Side-chain changes in an antibody Fv directed at YwpF

The site on YwpF, a protein from Bacillaceae, poses a problem of mixed chemistry. Its strands display leucine, isoleucine and phenylalanine side chains among acidic and basic ones, and the adjoining loops add further charge. An antibody has to cover the nonpolar surface while accommodating polar groups that would otherwise be in water.

The target sequence is: MKTFKIAGFYLAEQDEPQEIELLDGLIINREDDKRSWLIELFVHPKYEELFRELEKREDELKVQVLITHPNNDPALFSARVRELNTLEDGTSVLLEGRLRQMRNEYAKQVLSDLVGKGLSGENLVNTFNTHLKQRKNAPSPSVKET

The starting Fv is: VH: QVQLQESGPGLVKPSETLSLTCTVSGFSRKFAFDHWVRQAPGKGLEWLGVIDTDGITTYNTPFTSRLTISVDTSKNQFSLKLSSVTAADTAVYYCARWVGILSYHWGQGTLVTVSS VL: EIVLTQSPDFQSVTPKEKVTITCRASQSVLSLLHWYQQKPDQSPKLLIKHANKLMSGIPSRFSGSGSGTDFTLTINSLEAEDAATYYCQQRLSSQQTFGQGTKLEIK

Co-folded model of the target and the binder:
């Protein structure tokens, strides 16, 4: 397993992500067969009710994590609240989830390159779609180590 | 208070299996990472492996063929089995529990001697 | 495997002195480096997590710094009770490793 500090955490359930202020945070890639991640948060008590409500949900949450440094690109996860603990100085939150593929960043780069080459109209669309279909299962490029 | 206690035979014959149990009191209800660490006499600390509450294990590479770590959540225990021991396996064995970013706890250690 | 090399292996120190211990990693461990104190016949005690975060109940004379491959534990004004062996540990890799240790003795 590989462990990283969390520099930022956001609930991404809506168009504008909601920042959750962290007292401390770790994210752990378990490197197991299911490619599972653990997201450990220590948050101000004001967030306890919010996470209690999220714990009740049956569906997965969309969350964004700034891994290691605040200037890194956000990593997008689908996660569930697995465990909550009320402590004297805050609330401990454990989420379990999976890293989502960074298809949008790759797609944006491909599109920019094709436009830069002068492609337009139907030719642009067809070439763009061909590049997306040719992409193989790549490691998630949104996780940066520094 | 939260306590970890190693238990098992202090003397093991060469080629046999070293078997230890760590009993945890005070925080068994939480997701945790349970470790085994050993220290040969006069030497440094050697990490052996980890098991989490879901039973997912990672072993130190030299030990992968001989080491089994298991967890029994109903008894709040986790255990170590090290097969085919030699005199080189004589050490103080520590169990430890990491509850992520919240707390870290170590047992007091138990000496296991491998001798004929 | 990430190898952690501590320096020095041994140091004889006088109370009130400032002591520094270094830990060098063979490759980057980011900030995922911990410092432990171990007194004779005792289990290790976590002093500092994540390079620079002092654990609760640890005296403020202890501090940590560094990131990447180079880390330092500092004891600012040594006390007699600080005579011990100190270990760094990395937890970035699935193969967790400890440094070889640094023994501090009082002159």
């Amino acid at each position: 397993m590989k462990t990283f500090k969390i520099a930022g955490f956001y609930l991404a359930e809506q168009d504008e992500p909601q920042e959750i202020e962290l007292l401390d945070g770790l994210i752990i890639n378990r490197e197991d067969d299911k490619r599972s991640w653990l997201i450990e948060l220590f948050v101000h008590p004001k967030y306890e009710e919010l996470f209690r409500e999220l714990e009740k949900r049956e569906d997965e949450l969309k969350v964004q994590v700034l891994i290691t440094h605040p200037n890194n690109d956000p990593a997008l996860f689908s996660a569930r609240v697995r465990e909550l603990n009320t402590l004297e100085d805050g609330t401990s939150v454990l989420l379990e989830g999976r890293l989502r593929q960074m298809r949008n960043e790759y797609a944006k780069q491909v599109l920019s390159d094709l436009v830069g080459k002068g492609l337009s109209g139907e030719n642009l669309v067809n070439t763009f779609n061909t590049h997306l279909k040719q992409r193989k299962n790549a490691p998630s490029p949104s996780v940066k180590e520094t | 208070q939260v306590q970890l206690q190693e238990s098992g035979p202090g003397l093991v014959k060469p080629s046999e299996t070293l078997s230890l149990t760590c009993t945890v009191s005070g925080f068994s209800r939480k997701f945790a990472f349970d470790h085994w660490v050993r220290q040969a006499p006069g030497k440094g600390l050697e990490w052996l492996g980890v098991i989490d509450t879901d039973g997912i294990t990672t072993y130190n590479t030299p030990f992968t063929s001989r080491l089994t770590i298991s967890v029994d959540t109903s008894k709040n225990q986790f255990s170590l089995k090290l097969s085919s021991v030699t005199a080189a396996d004589t050490a103080v064995y520590y169990c430890a529990r990491w509850v992520g970013i919240l707390s870290y706890h170590w047992g007091q250690g138990t000496l296991v001697t491998v001798s004929s | 495997e990430i190898v952690l090399t501590q320096s020095p292996d041994f140091q004889s120190v006088t109370p009130k002195e400032k002591v520094t211990i270094t830990c060098r990693a063979s490759q980057s461990v980011l900030s995922l480096l911990h410092w432990y104190q171990q007194k004779p016949d005792q289990s290790p005690k976590l002093l500092i997590k994540h390079a620079n975060k002092l654990m609760s109940g640890i005296p403020s004379r202890f501090s940590g710094s560094g990131s990447g491959t180079d880390f330092t534990l500092t004891i600012n004004s040594l006390e007699a009770e600080d005579a011990a062996t100190y270990y760094c540990q990395q937890r970035l890799s699935s193969q967790q490793t400890f440094g070889q240790g640094t023994k501090l003795e009082i002159k």

Every structure and ranking here is a computational prediction, with nothing measured. Each design is compared with the template, the best design up to that point. Antibody residues carry the label VH or VL and are numbered sequentially along each chain; residues without a chain label belong to the target.

VH K30E, in CDR-H1, ranks worse than the starting template. VH Lys30 lies against target Glu83 and Asn85 and forms a hydrogen bond with the latter. The glutamate design yields no reliable pose, so its contacts are unknown, but a negative charge next to Glu83 is a plausible liability.

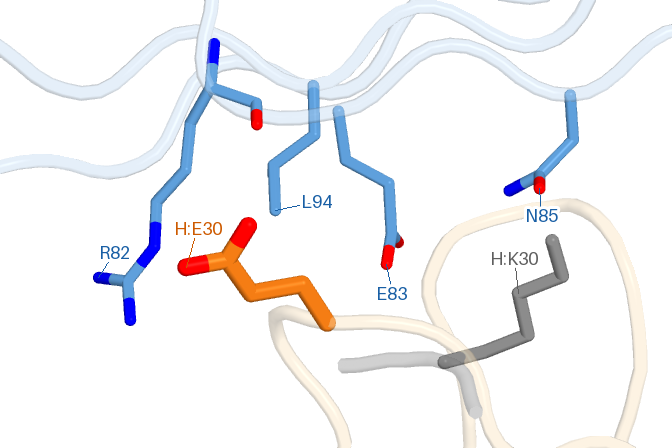
VH K30E is overlaid on the template's pose near target Arg82, Glu83, Asn85 and Leu94, with the old side chain gray, the new one orange and target residues blue. Dashes in these pictures mark polar contacts in a single prediction; the text goes by what most predictions agree on, which may be fewer bonds.

VH K30R also ranks worse. Arginine preserves the positive charge, yet the complex cannot be modelled with confidence. Charge alone therefore seems insufficient, and the compact amine of lysine may fit beside Glu83 and Asn85 more easily than a broad guanidinium group. VH Lys30 stays.

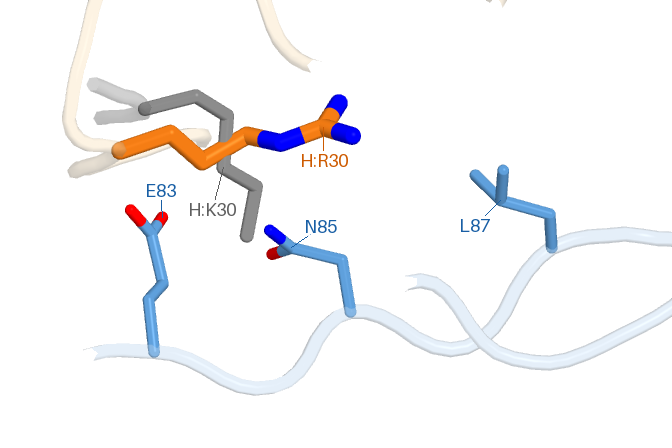
VH K30R is shown with target Glu83, Asn85 and Leu87.

VL L30F, in CDR-L1, ranks about level with the template and is not adopted. The leucine touches Thr68 and Glu145, whereas the phenylalanine rests on Thr68 alone. A larger hydrophobic group apparently has little to gain from these polar neighbors.

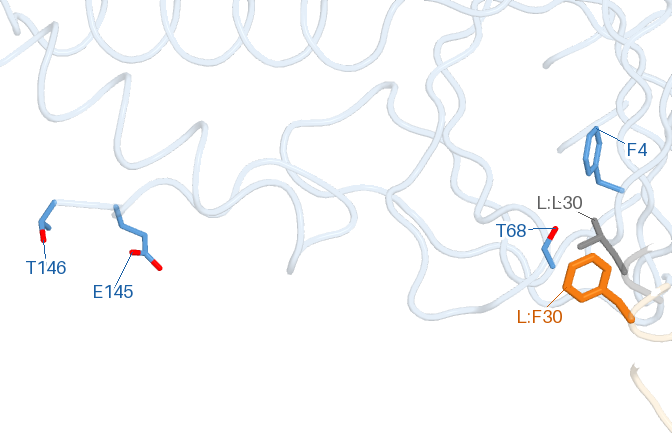
VL L30F appears alongside target Phe4, Thr68, Glu145 and Thr146.

With VL H50Q, in CDR-L2, the design ranks worse. VL His50 rests against Leu26 on a target strand, and the glutamine design has no dependable placement. A flat ring may cover the leucine better than a flexible amide can, and the histidine is retained.

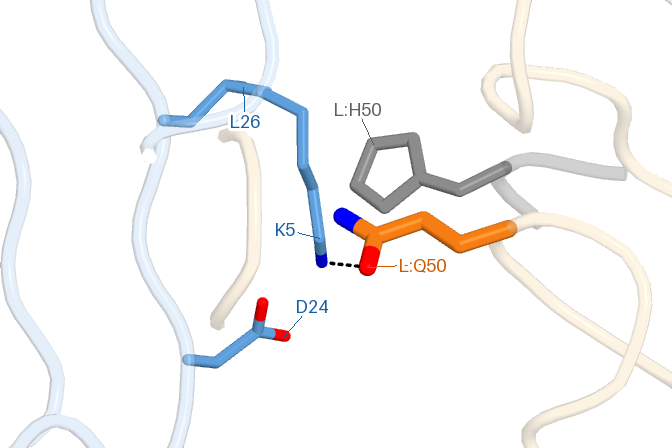
VL H50Q is drawn with target Lys5, Asp24 and Leu26.

The CDR-H2 change VH D52Q ranks worse. In the template, VH Asp52 forms a salt bridge with Arg30 in a target loop. Glutamine is longer and neutral, so loss of the charge pairing is a likely cause, although the new pose is too uncertain to confirm it.

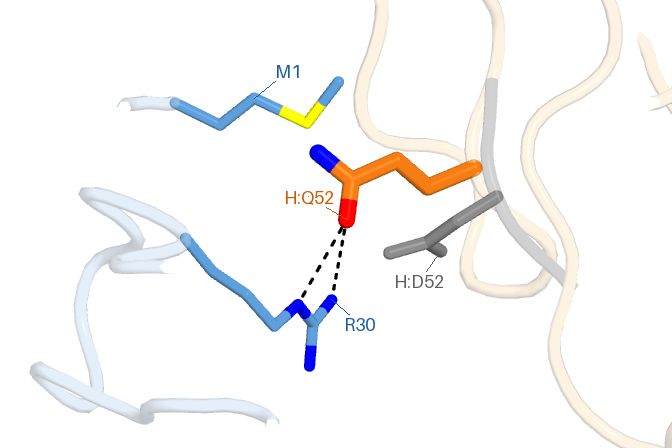
VH D52Q is shown beside target Met1 and Arg30.

VH I56K, in the same CDR, gives a design that ranks worse. VH Ile56 packs against Arg30 and Asp32. A lysine could in principle pair with the aspartate, but it would also bring positive charge toward the arginine and remove a branched nonpolar surface. No trustworthy structure emerges to separate these effects.

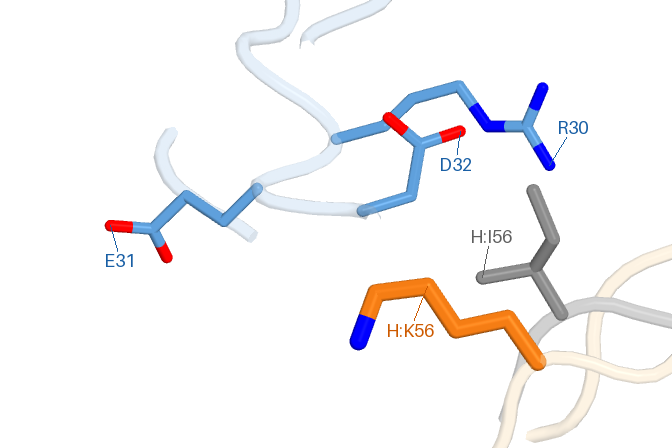
VH I56K appears with target Arg30, Glu31 and Asp32.

The design carrying VH D54Y ranks worse, leaving the starting Fv as the template. VH Asp54 makes salt bridges with Arg30 and Arg82, despite lying near the like-charged Glu96. Tyrosine would remove that repulsion along with the attraction, and its pose is unresolved. The result suggests that pairing with the arginines outweighs the cost of the nearby acid.

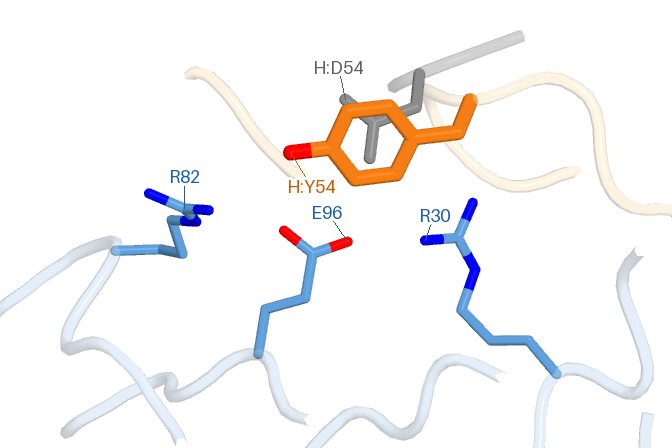
VH D54Y is drawn among target Arg30, Arg82 and Glu96.

VL L92H, in CDR-L3, ranks far better and becomes the template. The leucine only packs against Phe4. Histidine keeps that contact, extends it to Lys2 and forms a side-chain hydrogen bond with the backbone of Thr3, while the main chains of VL His92 and Thr3 also bond to each other. A small ring able both to pack and to hydrogen-bond appears well suited to a strand with available backbone groups.

The surrounding interface shifts as well. VL Ser94 gains hydrogen bonds to Glu31 and the Met1 backbone, and the backbone of VH Lys30 gains one to Glu83. VH Lys30 stops packing against Asn85, and the framework residue VL Lys49 loses its salt bridge with Asp24. Part of the benefit may thus come from a resettling of the whole Fv.

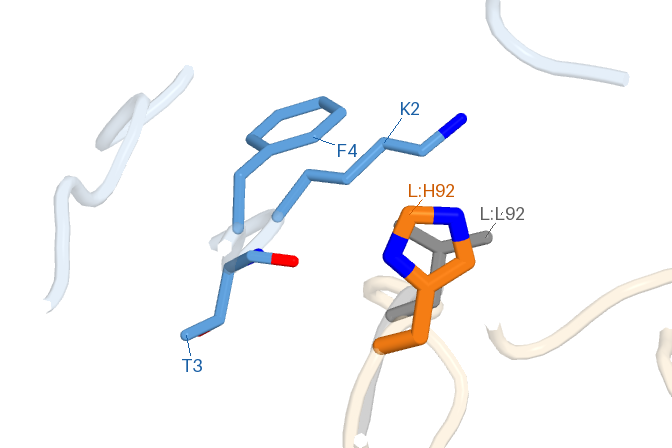
VL L92H is shown with target Lys2, Thr3 and Phe4.

Against this new template, VH D52G ranks far worse. The aspartate touches Met1 and pairs with Arg30, whereas glycine makes no persistent contact with the target. The salt bridge from VH Asp54 to Arg82 also disappears, as do hydrogen bonds from VH Thr58 to the Met1 backbone and from VL Ser94 to Glu31. New contacts, including VH Phe33 against Arg30 and the restored pairing of VL Lys49 with Asp24, do not compensate. Together with the glutamine result, this suggests that a short acid here helps hold CDR-H2 in place.

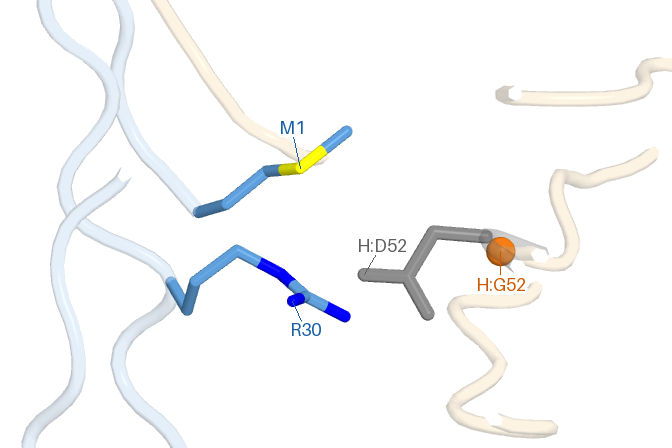
VH D52G appears next to target Met1 and Arg30.

VH L102T, in CDR-H3, leaves the ranking essentially unchanged, and the template keeps its leucine. That side chain only grazes Leu87 and Ser92. Threonine packs against Phe42 and Leu87, and VH Asp54 picks up packing with Arg30. These added contacts bring no evident advantage, so the position seems to have some latitude.

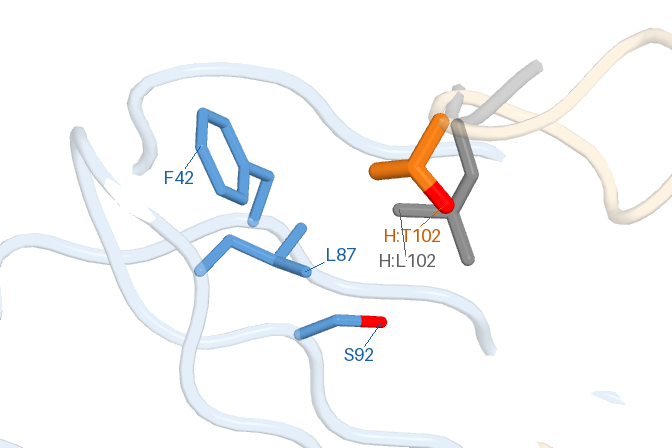
VH L102T is drawn with target Phe42, Leu87 and Ser92.

With VH F33W, in CDR-H1, the design ranks far worse. Either ring contacts the nonpolar cluster of Met1, Ile28 and Leu38, so the immediate partners do not explain the drop. Elsewhere, VH Ile56 loses contact with Arg30, and the side chains of VH Thr58 and VL Ser94 lose their hydrogen bonds to the Met1 backbone. VL Ser94 instead packs against Met1 and bonds to it through its own backbone, and VL Lys49 pairs with Asp24. The larger indole may be displacing its neighbors, and phenylalanine stays.

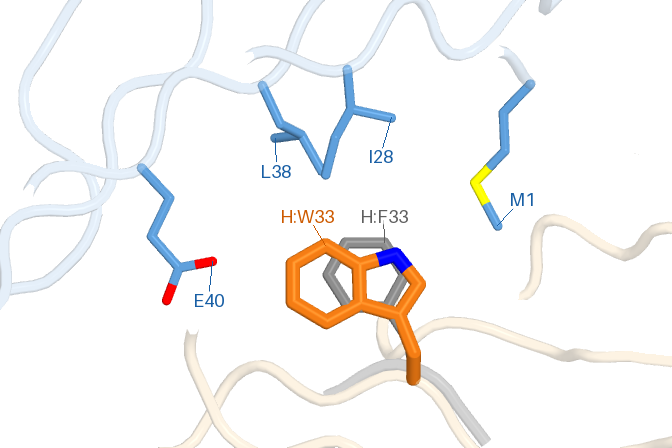
VH F33W is shown among target Met1, Ile28, Leu38 and Glu40.

VH D54L ranks far worse than the template. Leucine resembles aspartate in its branched shape but cannot form the salt bridges with Arg30 and Arg82, and the design has no credible pose. Since tyrosine also ranks worse here, the carboxylate is probably the feature that matters.

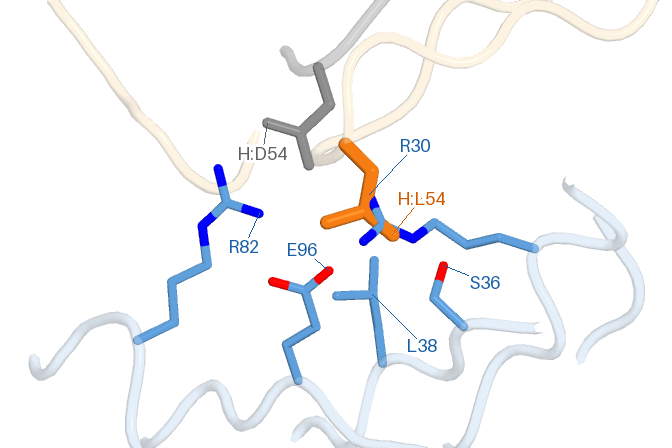
VH D54L is overlaid on the template's pose with target Arg30, Ser36, Leu38, Arg82 and Glu96.

For VL H92Y, the ranking is far worse. The histidine packs against Lys2 and Phe4 and hydrogen-bonds to the Thr3 backbone, while the placement of the tyrosine design is uncertain. An aromatic ring is evidently not enough. Tyrosine holds its polar group much farther from the main chain and may be unable to reproduce the histidine's geometry, so VL His92 remains.

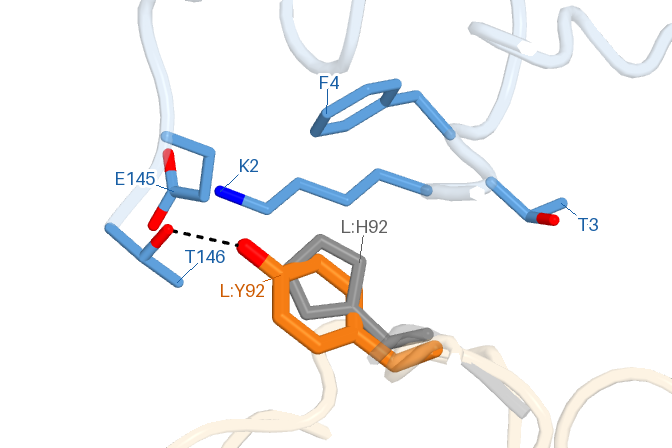
VL H92Y appears with target Lys2, Thr3, Phe4, Glu145 and Thr146.

VH I101L, in CDR-H3, ranks better and is carried forward. Both isomers lie against Asp24, Gly25, Leu26 and Glu40. Leucine exchanges contact with Phe42 for contact with Leu41, and its backbone gains a hydrogen bond to Glu40. With size and hydrophobicity nearly constant, shape is the likely explanation: moving the branch one carbon outward may let the main chain approach Glu40 more favorably.

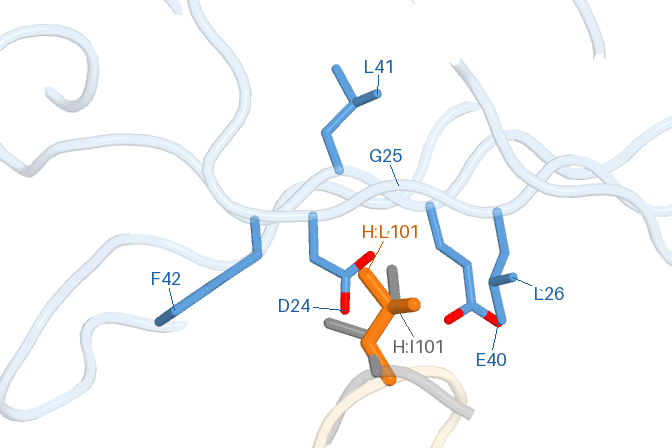
VH I101L is drawn with target Asp24, Gly25, Leu26, Glu40, Leu41 and Phe42.

Added to that template, VL L30D ranks better and is kept. The leucine now touches only Thr68. Aspartate instead packs against Lys5 and accepts a hydrogen bond from its backbone. The lysine's charge may also favor an acid, although no salt bridge is modelled. Given that phenylalanine makes no difference on the earlier template, this position appears to reward a polar contact more than nonpolar bulk.

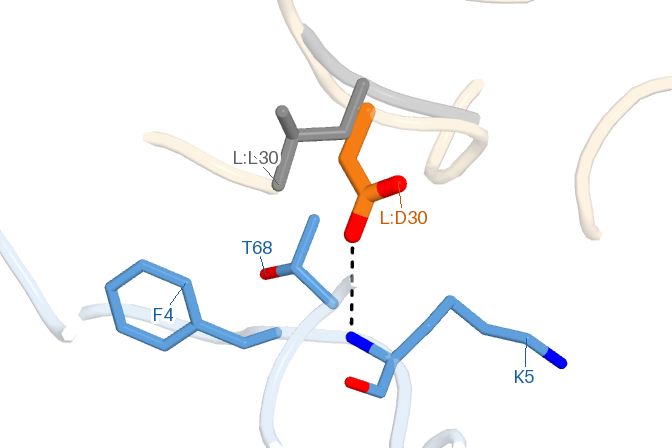
VL L30D is shown beside target Phe4, Lys5 and Thr68.

The best design of the series is VH I101L + VL L30D + VL L92H. It ranks far better than the starting Fv, and its interface is predicted with confidence.

Its sequence is: VH: QVQLQESGPGLVKPSETLSLTCTVSGFSRKFAFDHWVRQAPGKGLEWLGVIDTDGITTYNTPFTSRLTISVDTSKNQFSLKLSSVTAADTAVYYCARWVGLLSYHWGQGTLVTVSS VL: EIVLTQSPDFQSVTPKEKVTITCRASQSVDSLLHWYQQKPDQSPKLLIKHANKLMSGIPSRFSGSGSGTDFTLTINSLEAEDAATYYCQQRHSSQQTFGQGTKLEIK

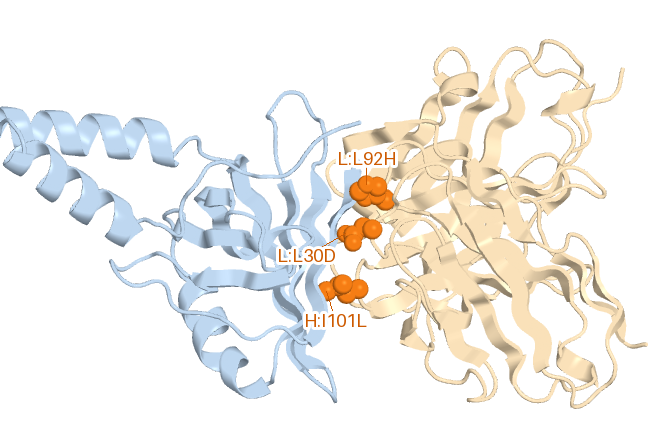
The final complex is shown with the target pale blue, the Fv pale orange and the side chains of VH I101L + VL L30D + VL L92H as orange spheres.

The predictions favor a binder that engages the target's N-terminal backbone and meets its arginines with short acids. Histidine at VL 92, which gives the largest gain, bonds to Thr3 while packing against Lys2 and Phe4, and aspartate at VL 30 continues along that strand to Lys5. Aspartates at VH 52 and VH 54 pair with Arg30, the latter also with Arg82. Lysine is preferred at VH 30, beside Glu83.

For packing, the favored side chains are phenylalanine at VH 33 against Met1, Ile28 and Leu38, leucine at VH 101 by Leu26 and Glu40, isoleucine at VH 56 along Arg30, and histidine at VL 50 on Leu26. VH Phe31, against Leu38, Arg82 and Leu94, and VL Leu32, along Thr3 to Lys5, also belong to the modelled interface, but their preferences are untested. VH 102 accepts leucine or threonine.

The changes to avoid for predicted binding are removal of either CDR-H2 carboxylate, larger rings at VH 33 or VL 92, lysine at VH 56, glutamine at VL 50, and glutamate or arginine at VH 30. Even conservative exchanges move the ranking in both directions, so the predictions favor matching each position's shape as closely as its charge and polarity.